User: The target is the HicB-like antitoxin of toxin-antitoxin system domain-containing protein from Lachnospiraceae, possibly a single domain of it.

Target: MTYYYPAVITKKEKGGYRVDVIDLESCYGEGADLEDALENARYAGVNWLLAESEDQADFPMQTHLDDIRLKPGQKATMLAFLMPREGWEE

Starting nanobody, numbered sequentially: QVQLQESGGGLVQSGGSLRLSCAASRNISNFYVTGWYRQAPGNQRELVASIYSTGRTRYVDSVKGRFTISRDIAENTVYLQMNSLNPEDTAVYYCKGFLQEGFLLEEYWGKGTQVTVSS

In silico complex, binder last:
């Protein structure tokens, strides 16, 4: 299953990037360049969703982009989270 | 570098209609989503209506049935048709778009256009 969530990209003042997956509490990635920050955010998001799935079937609702307000210098993207099927462990 | 320019605001009597236009300096097919927002004095800016690159639309409940968002790709313009206006619709109306550059989305706002609905 693939789940999509918006992410907010912040370029840090002293260099590097932070990518926050705004619908997943405390879920983010950082890196010296954007590609590393995105990869780390994807990894964090997959782990976040796996941990959540152990206790319940429902994942957070996706925030619509038109409800998002970016701060100056921020950008957005839609991140895809490829999840393994949980049914084989049940 | 990217510009969104609103037009069509003005003074209208209650029950009247206005059509707002948002002209983009870039091809509007490059916008993931474009929308209309409004801000009345003392209030936060709120979503009114939006249109996605797929053609899907969203509306806030207070304008459903009265307002229609649409686009003309050939004219690079997004429209908001506002019918059955009432004084509560009085606000500055802003156009906003998320411009798609590869996998990144950048937020751009217009300067706003005043809509005033008299009783």
């Amino acid at each position: 299953m693939t789940y999509y969530y918006p992410a907010v990209i912040t370029k840090k003042e002293k260099g590097g990037y932070r990518v926050d997956v705004i619908d997943l509490e405390s879920c983010y990635g950082e890196g010296a360049d954007l590609e590393d920050a995105l990869e780390n955010a994807r990894y964090a998001g997959v782990n976040w969703l796996l941990a959540e799935s152990e206790d319940q079937a429902d994942f957070p609702m996706q925030t619509h982009l038109d409800d998002i307000r970016l701060k100056p210098g921020q950008k957005a993207t839609m991140l895809a989270f490829l999840m393994p099927r949980e049914g084989w462990e049940e | 570098q990217v510009q969104l320019q609103e037009s069509g605001g003005g003074l209208v009597q209650s029950g009247g209609s206005l059509r707002l236009s948002c002209a983009a300096s870039r091809n509007i097919s490059n916008f993931y989503v474009t929308g209309w927002y409004r801000q009345a004095p003392g209030n936060q800016r709120e979503l009114v209506a939006s249109i996605y690159s797929t053609g899907r639309t969203r509306y806030v409940d207070s304008v459903k049935g009265r307002f229609t968002i649409s686009r003309d790709i050939a004219e690079n313009t997004v429209y908001l048709q506002m019918n059955s206006l009432n004084p509560e619709d009085t606000a500055v109306y802003y156009c906003k778009g998320f411009l798609q550059e590869g996998f990144l989305l950048e937020e751009y706002w217009g300067k706003g256009t005043q809509v005033t609905v008299s009783s």

Advisor: All structures and effects discussed here come from computational predictions of the interface, not from measurements.

User: The first step is Thr34Val, in the binder's CDR1, where the threonine has no stable contact with the target. What happens?

Advisor: This mutation is expected to reduce affinity sharply. The nanobody no longer has a reliable modelled position on the target. Valine trades a hydroxyl for a methyl, but the contacts don't explain so large an effect.

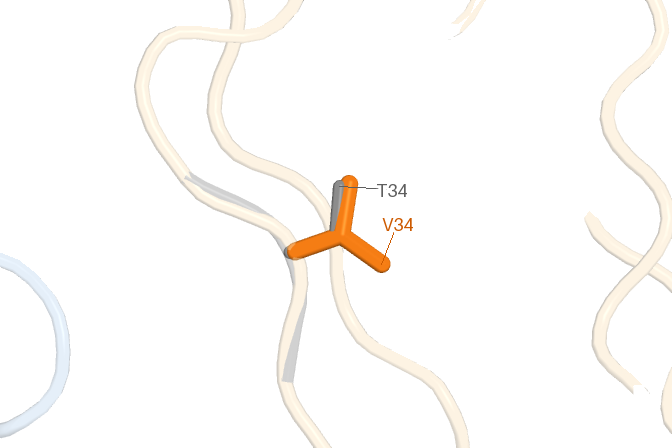
Thr34Val overlaid on the earlier pose, with the old side chain gray, the new one orange, and no target residue (blue in these close-ups) near enough to draw. The close-ups each come from a single predicted structure, whose polar contacts are dashed; some don't hold up in repeat predictions, and the text doesn't count them.

User: What about Phe103Gly in CDR3? The phenylalanine rests against the target's Leu34 and Leu38, and its backbone hydrogen-bonds to Thr77.

Advisor: It is predicted to be highly damaging, and no dependable complex emerges. Glycine removes a hydrophobic ring and loosens the backbone, either of which might matter in this sequence.

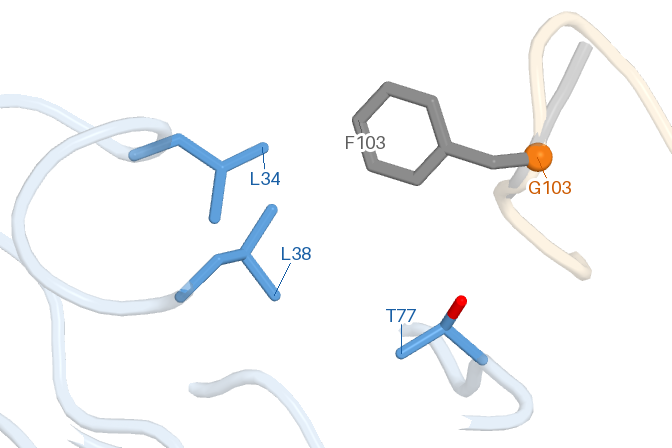
Phe103Gly with the target's Leu34, Leu38 and Thr77.

User: Next is Thr54Asp, at a CDR2 position with no lasting target contact.

Advisor: The variant is expected to be a much weaker binder, and its placement is uncertain. Added negative charge may be unwelcome near the target's Asp66 and Asp67, which CDR2 engages, though no contact shows this.

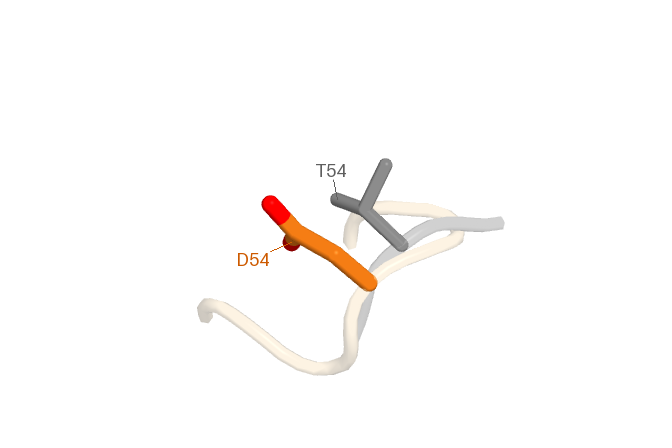
Thr54Asp overlaid on the earlier pose, with no target residue in range.

User: Ser50, also in CDR2, sits against the target's Asp66 and hydrogen-bonds to it. How does Ser50Tyr fare?

Advisor: It is predicted to destabilize the complex severely, leaving no trustworthy arrangement. Tyrosine keeps a hydroxyl but carries it on a bulky ring, which probably cannot fit where serine meets the aspartate.

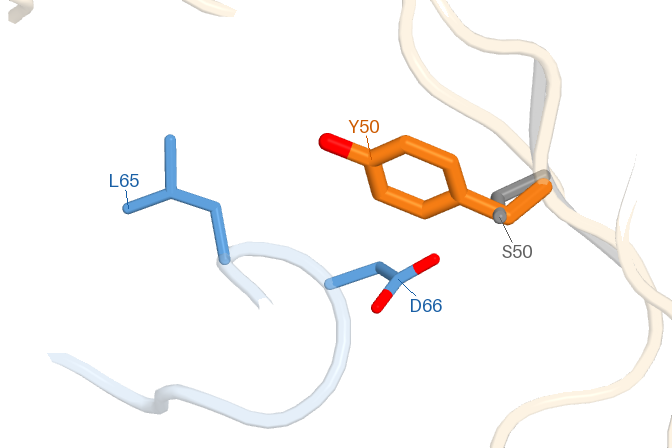
Ser50Tyr overlaid on the earlier pose, beside the target's Leu65 and Asp66.

User: And Arg56Ala? That CDR2 arginine only grazes the target's His64.

Advisor: This one is expected to enhance affinity, and it becomes the baseline. Alanine makes no persistent contact. Removing a long, flexible side chain that contributes little may ease crowding at the edge of the interface.

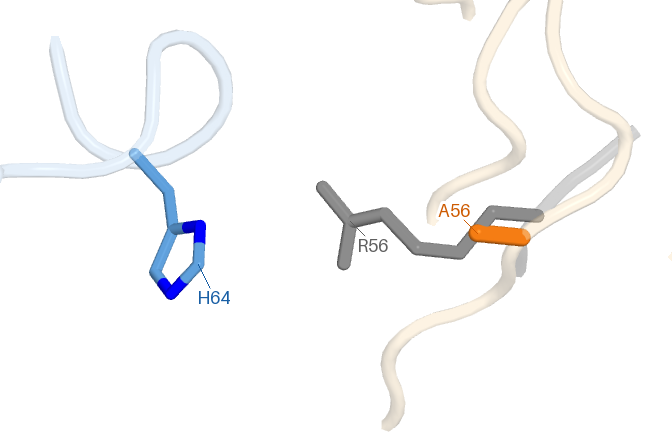
Arg56Ala with the target's His64.

User: Now Phe31Tyr, Phe103Gly and Leu105Ile together. Phe31 in CDR1 has no regular target contact, while Phe103 meets the target's Leu34, Leu38 and Thr77. Leu105 in CDR3 lies against the target's Leu65 and Ala76, with a backbone-to-backbone hydrogen bond to Ala76.

Advisor: The combination is predicted to be strongly deleterious. No convincing binding mode remains, and Arg56Ala stays the baseline. Altering two hydrophobic CDR3 contacts may be responsible, but this step cannot assign blame.

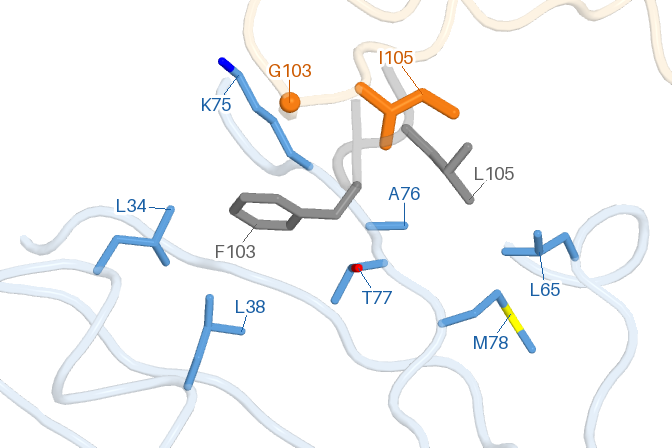
Leu105Ile and Phe103Gly overlaid on the earlier pose, with target residues including Leu34, Leu38, Leu65 and Ala76.

User: What of Tyr32His, Phe98Tyr and Leu105His? Tyr32 in CDR1 touches the target's Leu65 and Met78, Phe98 in CDR3 touches Leu65 and Leu70, and Leu105 touches Leu65 and Ala76.

Advisor: A large loss of affinity is expected, with the binder's position left unresolved. All three mutations add polarity around the target's Leu65. Burying polar groups without partners is costly, which could explain their joint effect.

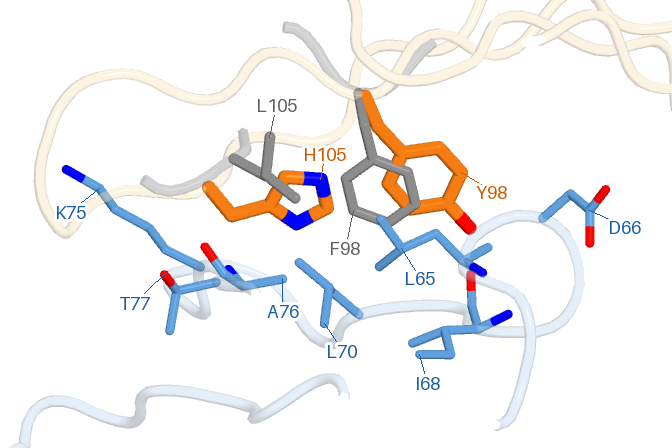
Leu105His and Phe98Tyr overlaid on the earlier pose, with target residues including Leu65, Leu70 and Ala76.

User: The next step pairs Gln100Glu with Phe103Gly. Gln100 in CDR3 has no settled target contact, and Phe103 still meets the target's Leu34, Leu38 and Thr77.

Advisor: The pair is predicted to be beneficial, and both join Arg56Ala in the baseline. Glu100 makes no steady contact, while Gly103 gives up the leucines but keeps the backbone bond to Thr77. The binder's Leu104 gains contact with the target's Lys75, as its Glu106 loses its contact and salt bridge there.

The ring is therefore dispensable in this setting, perhaps because the loop settles differently. Neither mutation can take the credit alone.

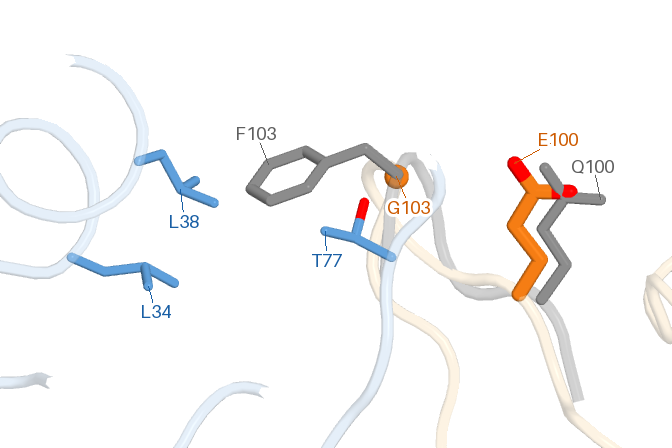
Phe103Gly and Gln100Glu with the target's Leu34, Leu38 and Thr77.

User: Consider Phe98Asn, Leu105Thr and Glu107Gln, all in CDR3. The first two residues cover the target's Leu65, along with Leu70 and Ala76 respectively. Glu107 leans on Leu70 and hydrogen-bonds to its backbone.

Advisor: This is expected to be a far weaker binder, with no well-defined docking. Smaller, polar side chains at 98 and 105 probably leave the target's leucines poorly covered, though the individual effects are unknown.

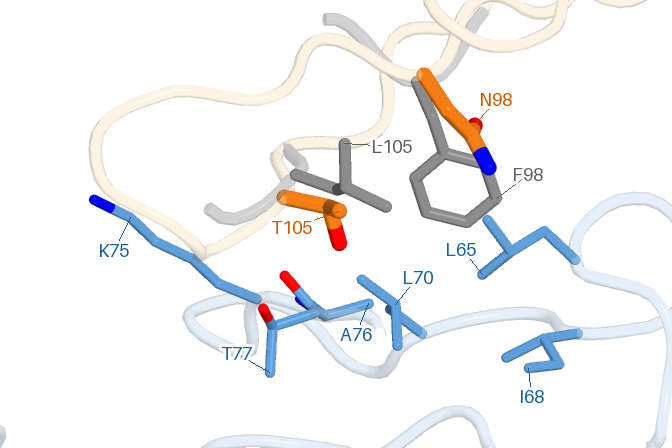
Leu105Thr and Phe98Asn overlaid on the earlier pose, with target residues including Leu65, Leu70 and Ala76.

User: What does Leu105Ile do alone, at that contact with the target's Leu65 and Ala76?

Advisor: It is predicted to be very damaging, and the model cannot place the binder with confidence. Isoleucine is similarly hydrophobic but branches next to the backbone. That shape may spoil the fit or disturb the backbone pairing with Ala76.

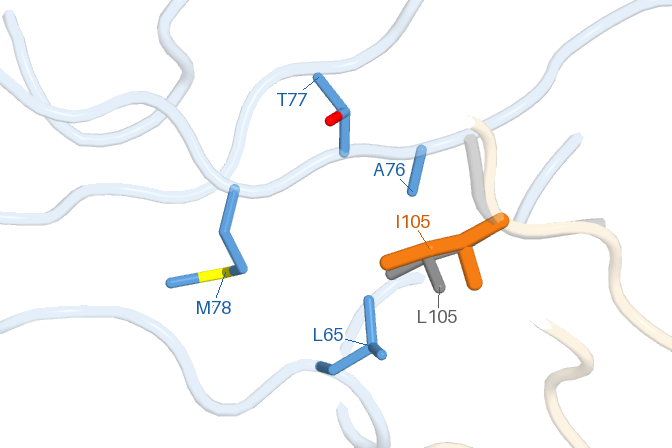
Leu105Ile with the target's Leu65, Ala76, Thr77 and Met78.

User: And Phe31Tyr, Leu105Ile and Glu107Ser? Phe31 has no consistent contact, Leu105 meets the target's Leu65 and Ala76, and Glu107 holds Leu70.

Advisor: Together they are predicted to destabilize the complex greatly, again without a credible pose. Leu105Ile could account for that by itself, so little is learned about the other two.

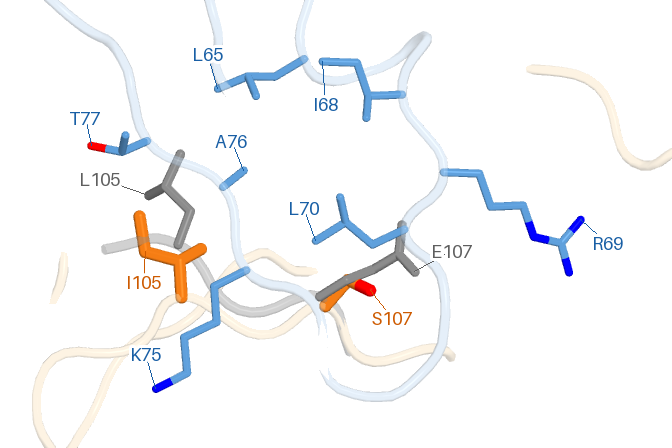
Leu105Ile and Glu107Ser overlaid on the earlier pose, with target residues including Leu65, Leu70 and Ala76.

User: How about just Phe31Tyr, where the phenylalanine has no stable hold on the target?

Advisor: It is expected to reduce affinity substantially. A complex is still modelled, but tyrosine makes no steady contact either, so the contacts leave the loss unexplained.

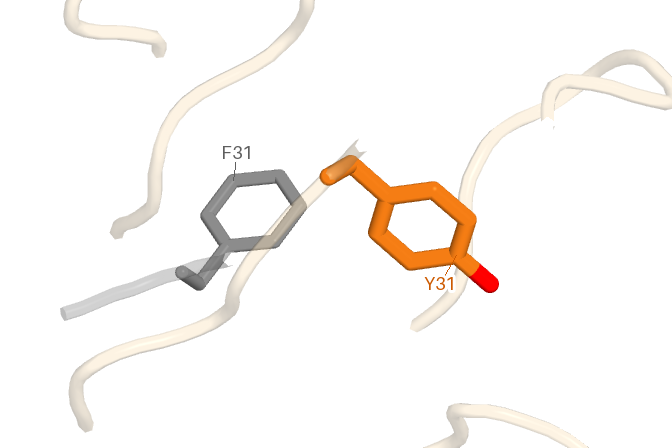
Phe31Tyr with the old binder overlaid on the new pose and no target residue in range.

User: Arg58 in CDR2 lies against the target's His64 and Asp66, forming salt bridges with Asp66 and Asp67. What follows from Arg58Asn?

Advisor: The prediction is strongly deleterious. Asparagine hydrogen-bonds to Asp66, but the salt bridges and His64 contact vanish. Elsewhere, the binder's Arg45 is no longer close to the target's like-charged Arg69. A short, neutral side chain apparently cannot replace a positive charge reaching both aspartates.

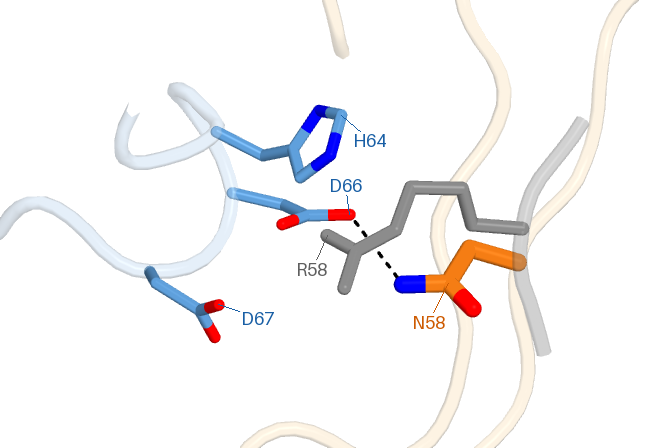
Arg58Asn with the target's His64, Asp66 and Asp67.

User: Then Lys96Arg, in CDR3, where the lysine hydrogen-bonds to the backbone of the target's Ile68?

Advisor: This variant is expected to be a weaker binder. Arginine bonds to the backbone of Leu65 and Asp66 as well as Ile68. However, the binder's Glu107 loses its bond to the target's Leu70, Trp109 loses contact with Arg69, and Arg45 is no longer near Arg69. The larger group may gain local bonds by displacing the neighboring interface.

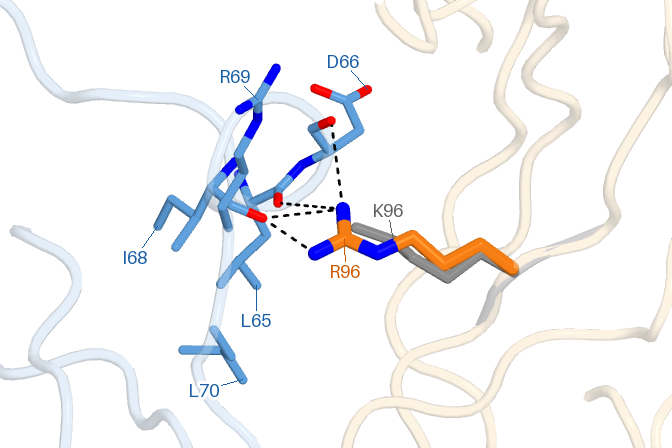
Lys96Arg with the target's Leu65, Asp66, Ile68, Arg69 and Leu70.

User: What does Thr34Val do on the present baseline? The binder's threonine still lacks a lasting contact.

Advisor: Here it is predicted to be neutral, and it is not kept. Valine has no lasting contact either. The contrast with the first step suggests that its effect depends on the surrounding sequence.

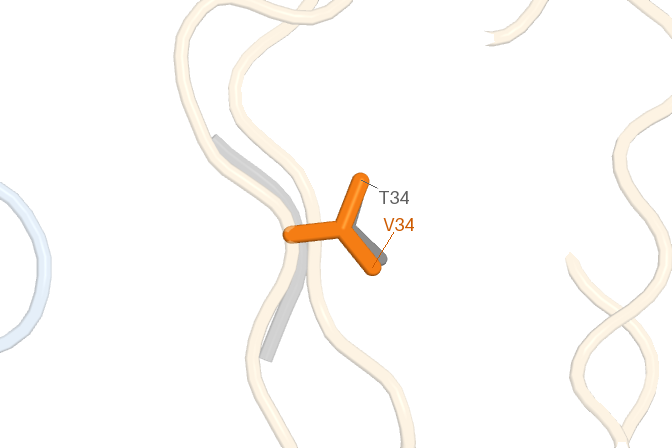
Thr34Val, with no target residue close enough to show.

User: And Asn30Ser, at another CDR1 position without a regular target contact?

Advisor: The mutation is predicted to be tolerated, with essentially no change, so the baseline stands. Serine doesn't engage the target, which may be why. The binder's Arg45 exchanges its like-charge approach to the target's Arg69 for a backbone hydrogen bond, without evident benefit.

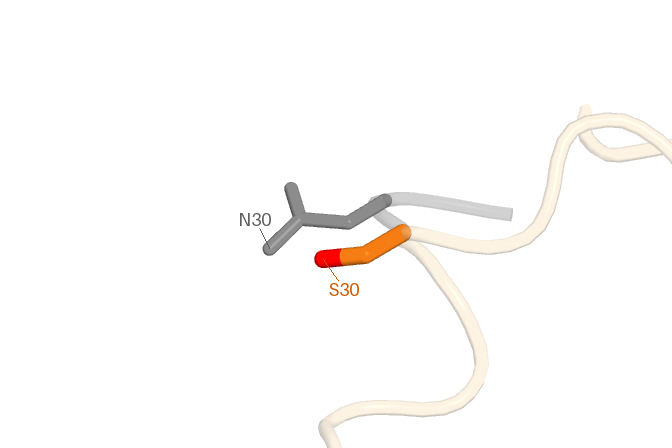
Asn30Ser, with no target residue near enough to appear.

User: Now Phe31Tyr, Val33Leu and Thr34Val in CDR1. Val33 just brushes the target's Leu65 and Asp66, and the other two have no steady contact.

Advisor: This set is predicted to be advantageous, and all three enter the baseline. Leu33 nestles against Leu65 and Asp66, while Tyr31 and Val34 remain unengaged. The binder's Arg45 gains contact with the target's Arg69, and Tyr52 keeps only its hydrogen bond to Asp66.

Leucine's longer reach plausibly fills a gap, since neither companion helps alone. Val33Leu is never tested separately, however, so the gain belongs to the combination.

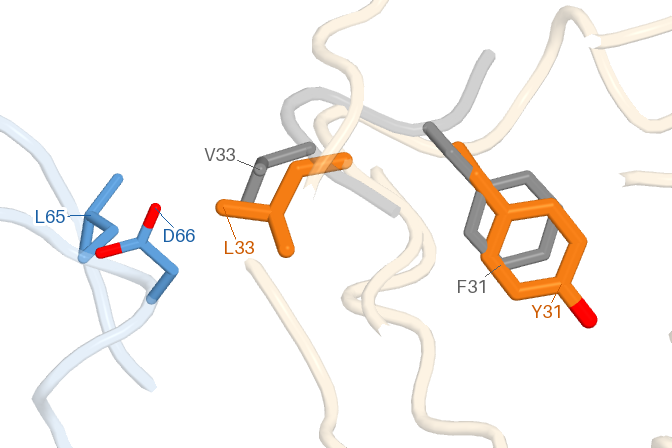
Val33Leu and Phe31Tyr with the target's Leu65 and Asp66.

User: What about Leu105Arg, replacing the leucine that contacts the target's Leu65 and Ala76?

Advisor: Affinity is expected to fall steeply, and no reliable complex is found. A long, charged side chain probably suits this hydrophobic spot poorly. Together with the isoleucine result, this suggests a need for leucine's particular shape.

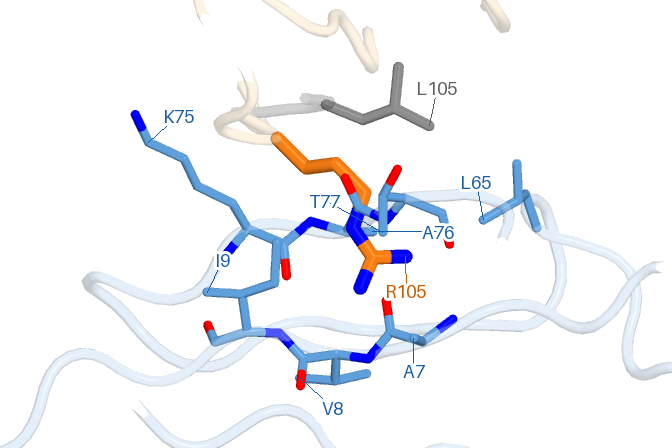
Leu105Arg overlaid on the earlier pose, with target residues including Ile9, Leu65 and Ala76.

User: Which design is best overall?

Advisor: The one carrying Phe31Tyr, Val33Leu, Thr34Val, Arg56Ala, Gln100Glu and Phe103Gly. It is expected to be a much stronger binder than the starting nanobody, and its interface is modelled with confidence.

Its sequence is: QVQLQESGGGLVQSGGSLRLSCAASRNISNYYLVGWYRQAPGNQRELVASIYSTGATRYVDSVKGRFTISRDIAENTVYLQMNSLNPEDTAVYYCKGFLEEGGLLEEYWGKGTQVTVSS

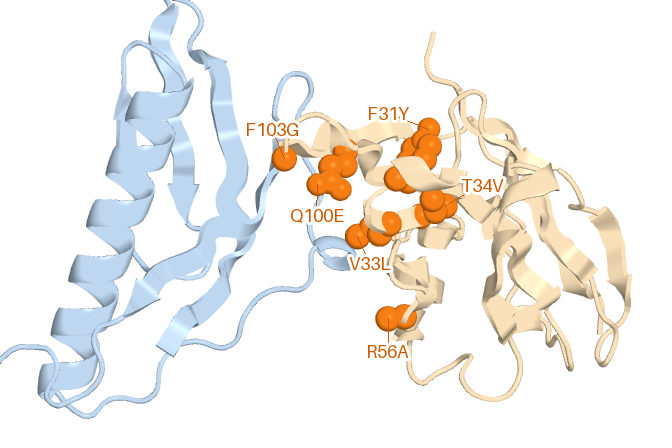
The final complex, with the target pale blue, the binder pale orange and the mutated side chains as orange spheres.

User: What does this target want from a binder?

Advisor: The predictions favor hydrophobic cover around the target's Leu65 and Leu70, supplied by the binder's Tyr32, Leu33, Phe98 and Leu105. For the target's Asp66 and Asp67, they favor a long, positive Arg58, with small Ser50 and Tyr52 hydrogen-bonding to Asp66.

The target's backbone supplies further anchors: Asp66 for the binder's Tyr37, Ile68 for Lys96, Leu70 for Glu107 and Ala76 for Leu105. Binder position 56 does better with alanine, and position 103 can keep its backbone bond to Thr77 as glycine in a suitable sequence.

The predictions argue against bulk at binder position 50, aspartate at 54, losing the charge at 58, arginine at 96, polar substitutions around the target's Leu65, and even isoleucine at 105. Mutations at 31, 34 and 103 are best judged in context, since each is predicted to be damaging alone in one step yet appears in the best design.